The target is a bacterial phage virion morphogenesis protein.

Target sequence: MNKEFDELTGILKDLANLQGSELLTRANSNMASTLLKDIEDCFENESDAKGNKWAKRKDKKDHKLLFNTGDLGNHWDTKADNKGFFVFNNRGKSKSGFSYGLSHQFGSKNGIPARPFLPIKGETIQNAELNDEIKEKLLKELENTIKRALKISK

Starting minibinder: MRTEELIVFIKILIESLEEEIEEYEKKGKPPYSEELDELRRNGRPVVPVHSAEDRLEVAQRILKELEEML

The two are predicted to dock like this:
């Protein structure tokens, strides 16, 4: 009796773990999409993730800032599974290996002004962390995704 | 699904997240660390991976709300 109950409980736990893995994958995918939208909005609004407008072009050309290449604003992708997610640009480097994407994010000594589009804090991409406001937004999306999938009110 | 069943499900989810945190603490590497290191090394714009600890905290908050409904 106790052994048969323990075996059934183990099977139900295995099924719950499978459903939990699928739920976490969906939540991570939703968070990745939310983050991607915020990045794309930076290019559309010509602003950082906090709404601060980017520096204006000196020459006043008739196109959006950082639109000139097309690569940086348009070549974003995501990866998400049950363990996490990340959002990245498939371009952002010249053929010579120059990282023009990061040069625009952080600015450069050669006079490229910072025009941030990643919602991060830190001085380098290696040390970057999500800024607090965006982190809270993503955690809210995680909570909402779980509650919707489980039909939990409020 | 009934509140008691939801509580059991969320507890199992929490257990899974706790196991994930223990696993990467032993290995010293979070998920995707090799992919992220490659992207960063190559100067690609990338946003950092979200941690299992944050997901655990959210799951624990949901569990507390469910337990208060009993």

All structures and binding effects described here are computed predictions, not experimental measurements.

## Step 1: L6K

The binder mutation L6K, in helix 1, is expected to leave affinity about the same. Leucine rests against target L150 and I152, whereas lysine hydrogen-bonds to the backbone of target L150 and K151. Trading nonpolar packing for polar contacts seems to come out even, and the starting design stays in place.

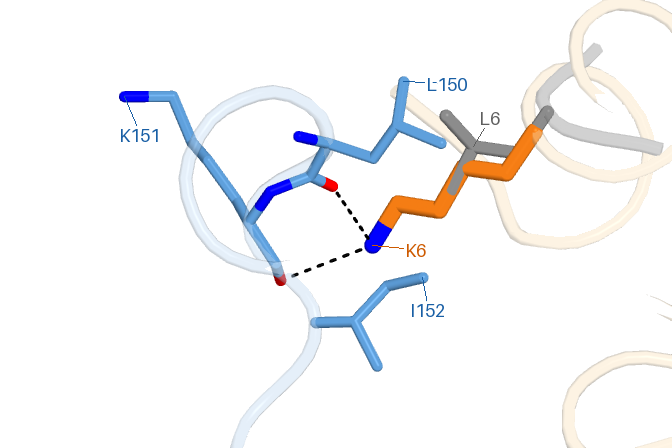
Binder L6K beside target L150, K151 and I152, with the old side chain gray, the new one orange and the target residues blue. The close-ups each come from a single predicted structure, whose polar contacts are dashed; the discussion ignores those that don't recur across predictions.

## Step 2: V47I

V47I, in the binder's short strand, is predicted to destabilize the complex and is dropped. Valine pairs its backbone with target V87 and sets its side chain against target L35 and L130. Isoleucine keeps the pairing but touches L118 instead of L130, and binder R40 and N42 lose hydrogen bonds to the target. The extra methyl group may shift how this whole segment sits.

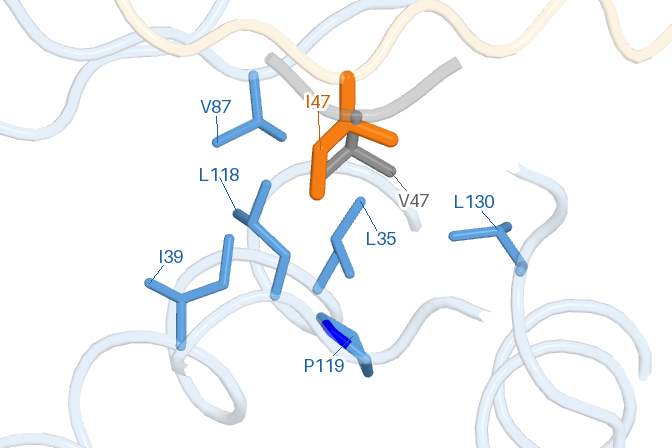
V47I among target L35, V87, L118 and L130.

## Step 3: P45L

The calculation disfavors P45L, in the loop leading into the binder's strand. Proline nestles among target W76, N89, G101, L102 and F117. Leucine retains the backbone hydrogen bond to N89 but loses the packing against N89 and G101. The compact ring probably fits better while also restraining the loop, and it stays.

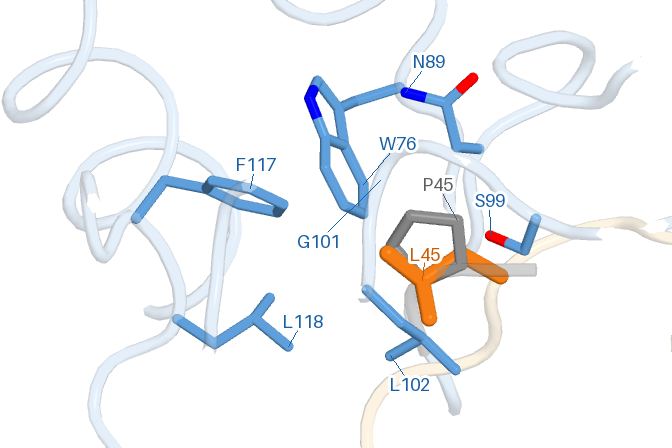
P45L with target W76, N89, G101, L102 and F117.

## Step 4: S16T

S16T, in binder helix 1, makes no appreciable difference to predicted affinity. Serine and threonine both merely graze target N17, so the added methyl group has little to act on. Serine is kept.

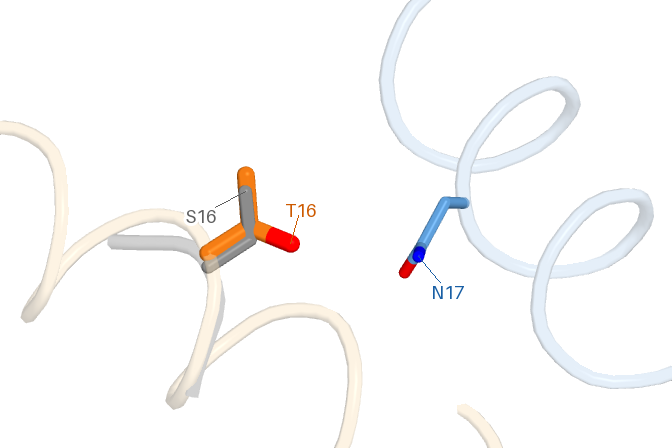
S16T next to target N17.

## Step 5: H50F

H50F, in the loop after the binder's strand, is neither favored nor disfavored by the calculation. Histidine already lies against target F85, L138 and L139, and phenylalanine extends this to M31, L130 and K135. A nonpolar ring suits this largely hydrophobic patch, yet the wider contact brings no clear gain, and histidine remains.

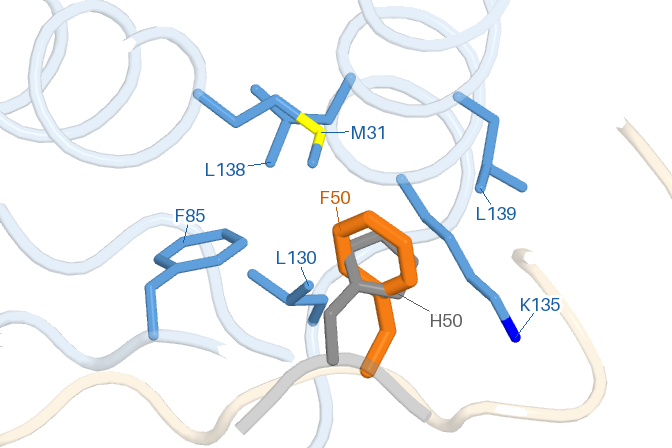
H50F amid target M31, F85, L130, K135, L138 and L139.

## Step 6: V47A, E65L and L66K

Combining V47A in the binder's strand with E65L and L66K in helix 3 is expected to reduce affinity greatly. Alanine keeps the backbone pairing with target V87 but no longer reaches target L35 or L130. Binder L65 gives up glutamate's salt bridge to target K147, though it also removes a negative charge near target E143, and K66 loses leucine's contact with target I152. Each mutation removes something plausibly useful, so none can be blamed alone. All are discarded.

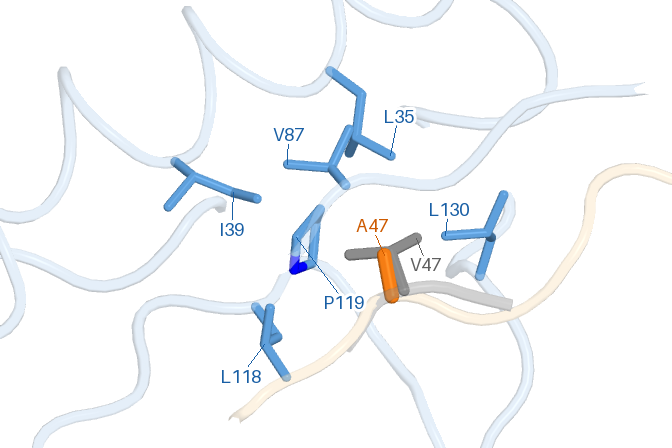
V47A with target L35, V87 and L130.

## Step 7: E20F

With E20F in binder helix 1, the complex is predicted to be about as stable as before. Glutamate only brushes target K83, while phenylalanine packs against N82 and K83. Elsewhere, binder E23 gains a salt bridge to K83, but binder E15 loses its bridge to target K13 and binder R40 lets go of target I125. These changes may cancel, and the mutation is not adopted.

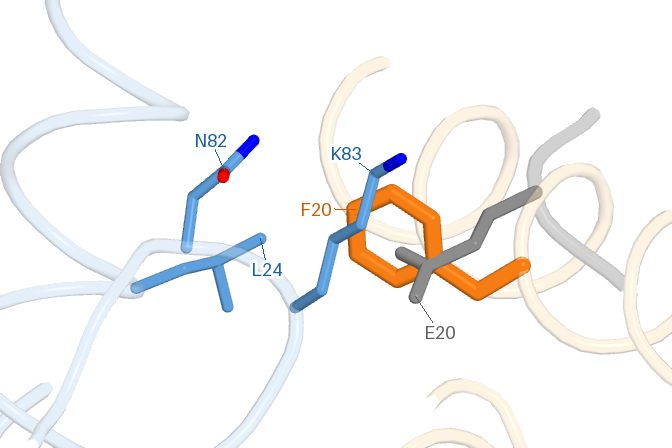
E20F near target L24, N82 and K83.

## Step 8: R40I

The calculation is indifferent to R40I in binder helix 2. Arginine lies along target I125 and Q126 and hydrogen-bonds to the I125 backbone, while its own backbone bonds to Q126. Isoleucine keeps only the packing on Q126. Either those interactions matter little, or new ones compensate, such as the backbone pairing of binder V49 with target F85. Arginine is retained.

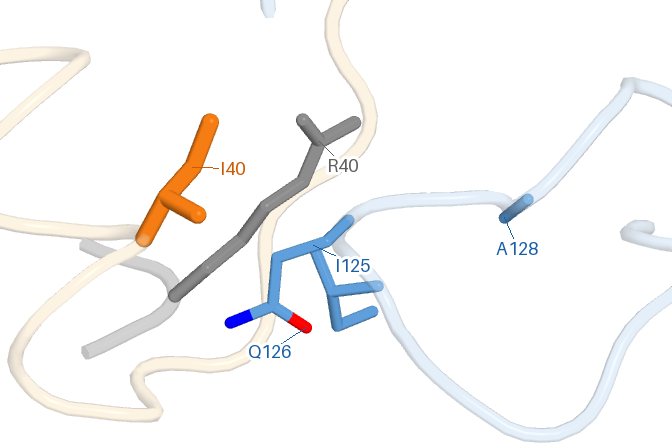
R40I alongside target I125, Q126 and A128.

## Step 9: V58W

V58W, in binder helix 3, is predicted to destabilize the complex severely and is rejected. Valine fits against L139, L142 and E143 on a target helix. Tryptophan contacts I146 in place of E143, while binder D54 and R55 lose their packing on L139 and L142. This suggests that the bulky indole props the two helices apart.

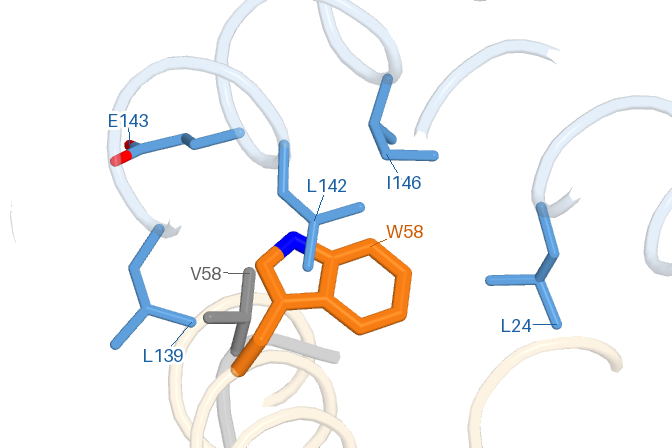
V58W facing target L139, L142, E143 and I146.

## Step 10: V47L

Back on the binder's strand, V47L is expected to reduce affinity, so valine stays. Leucine preserves the contacts with target L35, V87 and L130 and adds I120, but binder R40 parts from target I125 and binder Y32 loses its packing on target G84. As with isoleucine, a larger side chain may be accommodated only at a cost to the surrounding fit.

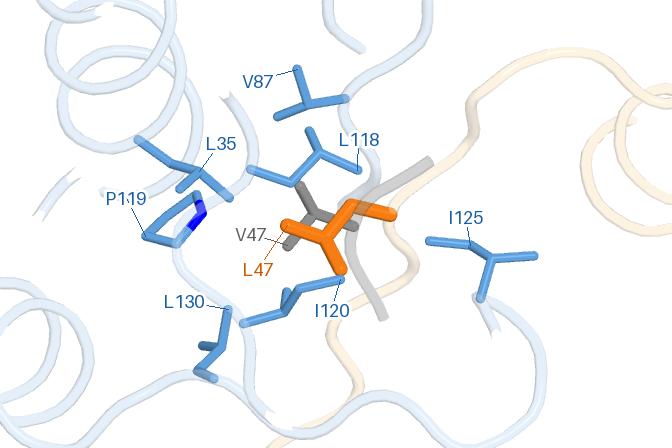
V47L surrounded by target L35, V87, I120 and L130.

## Step 11: V47Y

V47Y, at the same binder position, is disfavored by the calculation and set aside. Tyrosine holds the backbone pairing with target V87 and touches I120, I125 and L130, but leaves target L35. Isoleucine, leucine and tyrosine all fall short of valine, which points to a hydrophobic site with limited room.

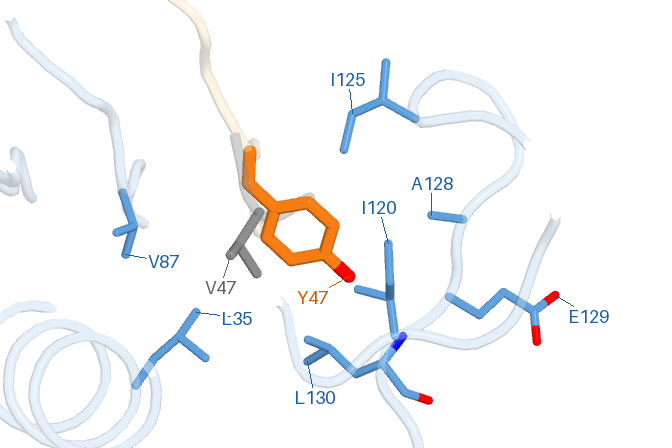
V47Y with target L35, V87, I120, I125 and L130.

## Step 12: L13I, L17Y and V49G

Together, L13I and L17Y in binder helix 1 and V49G just after the strand are predicted to stabilize the complex. All three are carried forward in the best design so far.

Binder I13 keeps leucine's contact with target L24 but not with G20, and Y17 packs against L24, which the old leucine scarcely reached. Binder G49 gives up valine's packing on target F86 and forms a backbone hydrogen bond with F85, while binder V47 gains target L118 and I120. Glycine may let the strand settle more closely. However, the F85 bond also appears in steps 2, 8 and 10 without a net benefit, and no single mutation can be credited here.

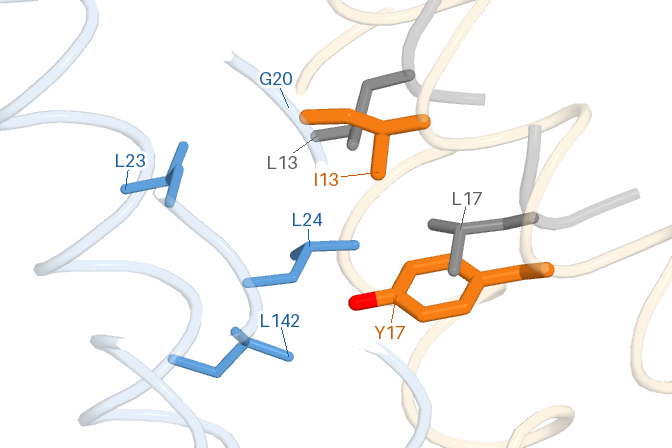
L13I and L17Y beside target G20, L23, L24 and L142.

## Step 13: V58F

Relative to the new best design so far, V58F in binder helix 3 is expected to reduce affinity. Phenylalanine touches the same target residues as valine, L139, L142 and E143, so the local contacts do not explain the result. Farther off, binder F9, I12 and Y17 lose target Q19, N17 and L24, respectively, although other contacts form. Taken with V58W, this suggests that a large ring here displaces the binder's helices. Valine is kept.

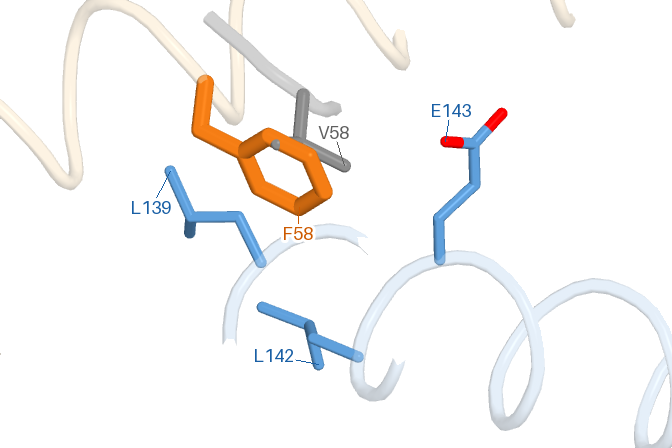
V58F against target L139, L142 and E143.

## Step 14: I12T, Y32E and L66Y

The binder mutations I12T in helix 1, Y32E in the following loop and L66Y in helix 3 are jointly predicted to destabilize the complex, and none is kept. Y32 packs against target K79, D81, G84 and F86 and hydrogen-bonds to D81 and G84. Glutamate makes no lasting contact there, perhaps because D81 repels it. Binder T12 still touches target N17, while Y66 exchanges packing on target I152 for a glancing contact with L150. Losing Y32 is the likeliest cause, though it is not tested alone.

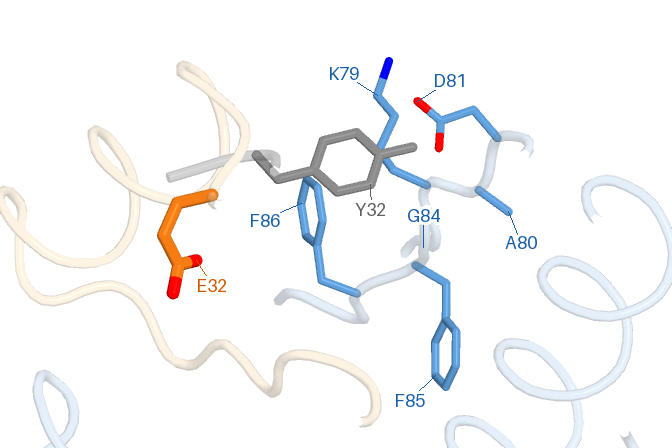
Y32E with target K79, D81, G84 and F86.

## Step 15: L6K

L6K, now made in the binder carrying I13, Y17 and G49, is expected to enhance affinity and joins the best design so far. Lysine again loses leucine's contact with target I152 and hydrogen-bonds to the backbone of L150 and K151, but this time it also packs against L150. Using both its aliphatic stem and its charged tip may be why a mutation that is neutral in step 1 helps in this background.

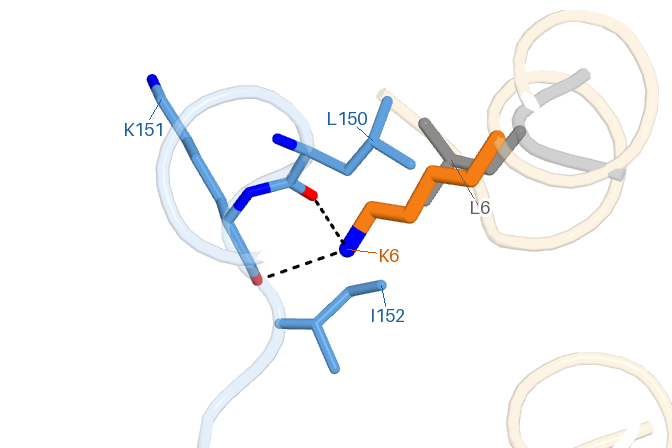
L6K next to target L150, K151 and I152.

## Step 16: I12E, E38D and H50F

The combination of I12E in binder helix 1, E38D in helix 2 and H50F after the strand is disfavored by the calculation and dropped. Binder E12 trades isoleucine's packing on target A16 and N17 for packing and a salt bridge with target K13. Binder residue 38 has no persistent target contact in either form, and F50 adds target K135 to histidine's contacts.

Since H50F alone is neutral in step 5, suspicion falls on the lost packing at position 12 or on aspartate's lower helix propensity. The background has changed since then, however, so the cause remains uncertain.

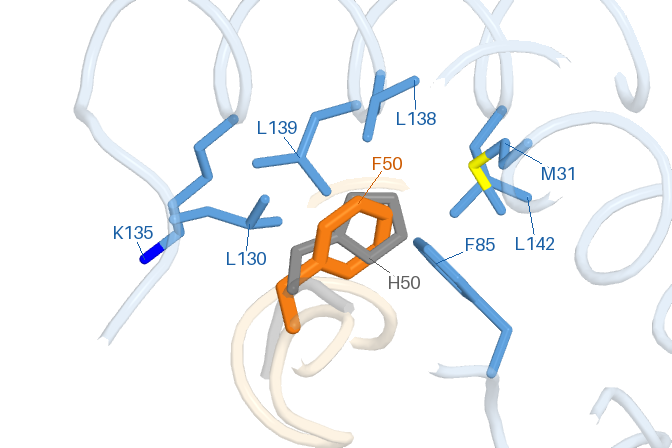
H50F among target M31, F85, K135, L138 and L139.

## The final design

The best design overall carries L6K, L13I, L17Y and V49G. The calculation strongly favors it over the starting design, and its interface is predicted with confidence.

Final sequence: MRTEEKIVFIKIIIESYEEEIEEYEKKGKPPYSEELDELRRNGRPVVPGHSAEDRLEVAQRILKELEEML

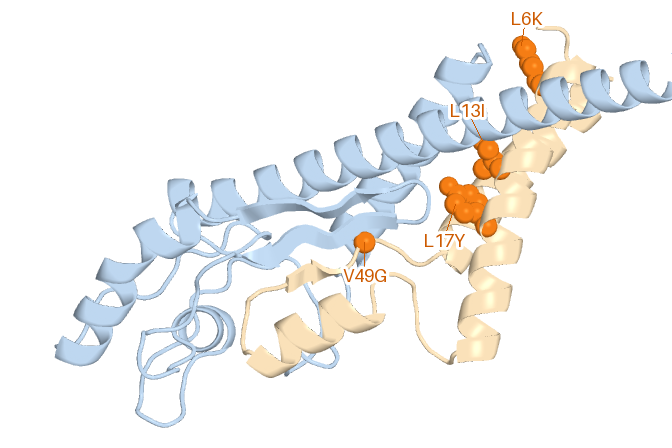
The whole final complex, with the target pale blue, the binder pale orange and the side chains that differ from the start as orange spheres.

## What this target wants from a binder

The predictions favor a short binder segment whose backbone pairs with the target's strand, joining P45 to target N89, V47 to V87 and G49 to F85. Proline is preferred to leucine at binder position 45, beside target W76 and F117. Valine is the best residue tried at both 47 and 58, where compact hydrophobic side chains appear to fit. Position 50 accepts histidine or, at least in the starting design, phenylalanine.

Around this center, the modelled interface uses binder Y32 for packing and hydrogen bonds at target D81 and G84, L36 and L39 to cover target F86, and D54, R61 and E65 for salt bridges to target K135, E143 and K147. None of these is tested singly. In helix 1, the favored arrangement places I13 and Y17 against target L24, a pair introduced together with G49, and in that setting lysine at position 6 to reach the backbone of target L150 and K151.

The predictions argue against aromatic bulk at binder position 58 and larger side chains at 47. They also disfavor combinations that strip away existing packing, such as those containing V47A, Y32E or I12E. On this target, a close fit appears to count for more than added contact.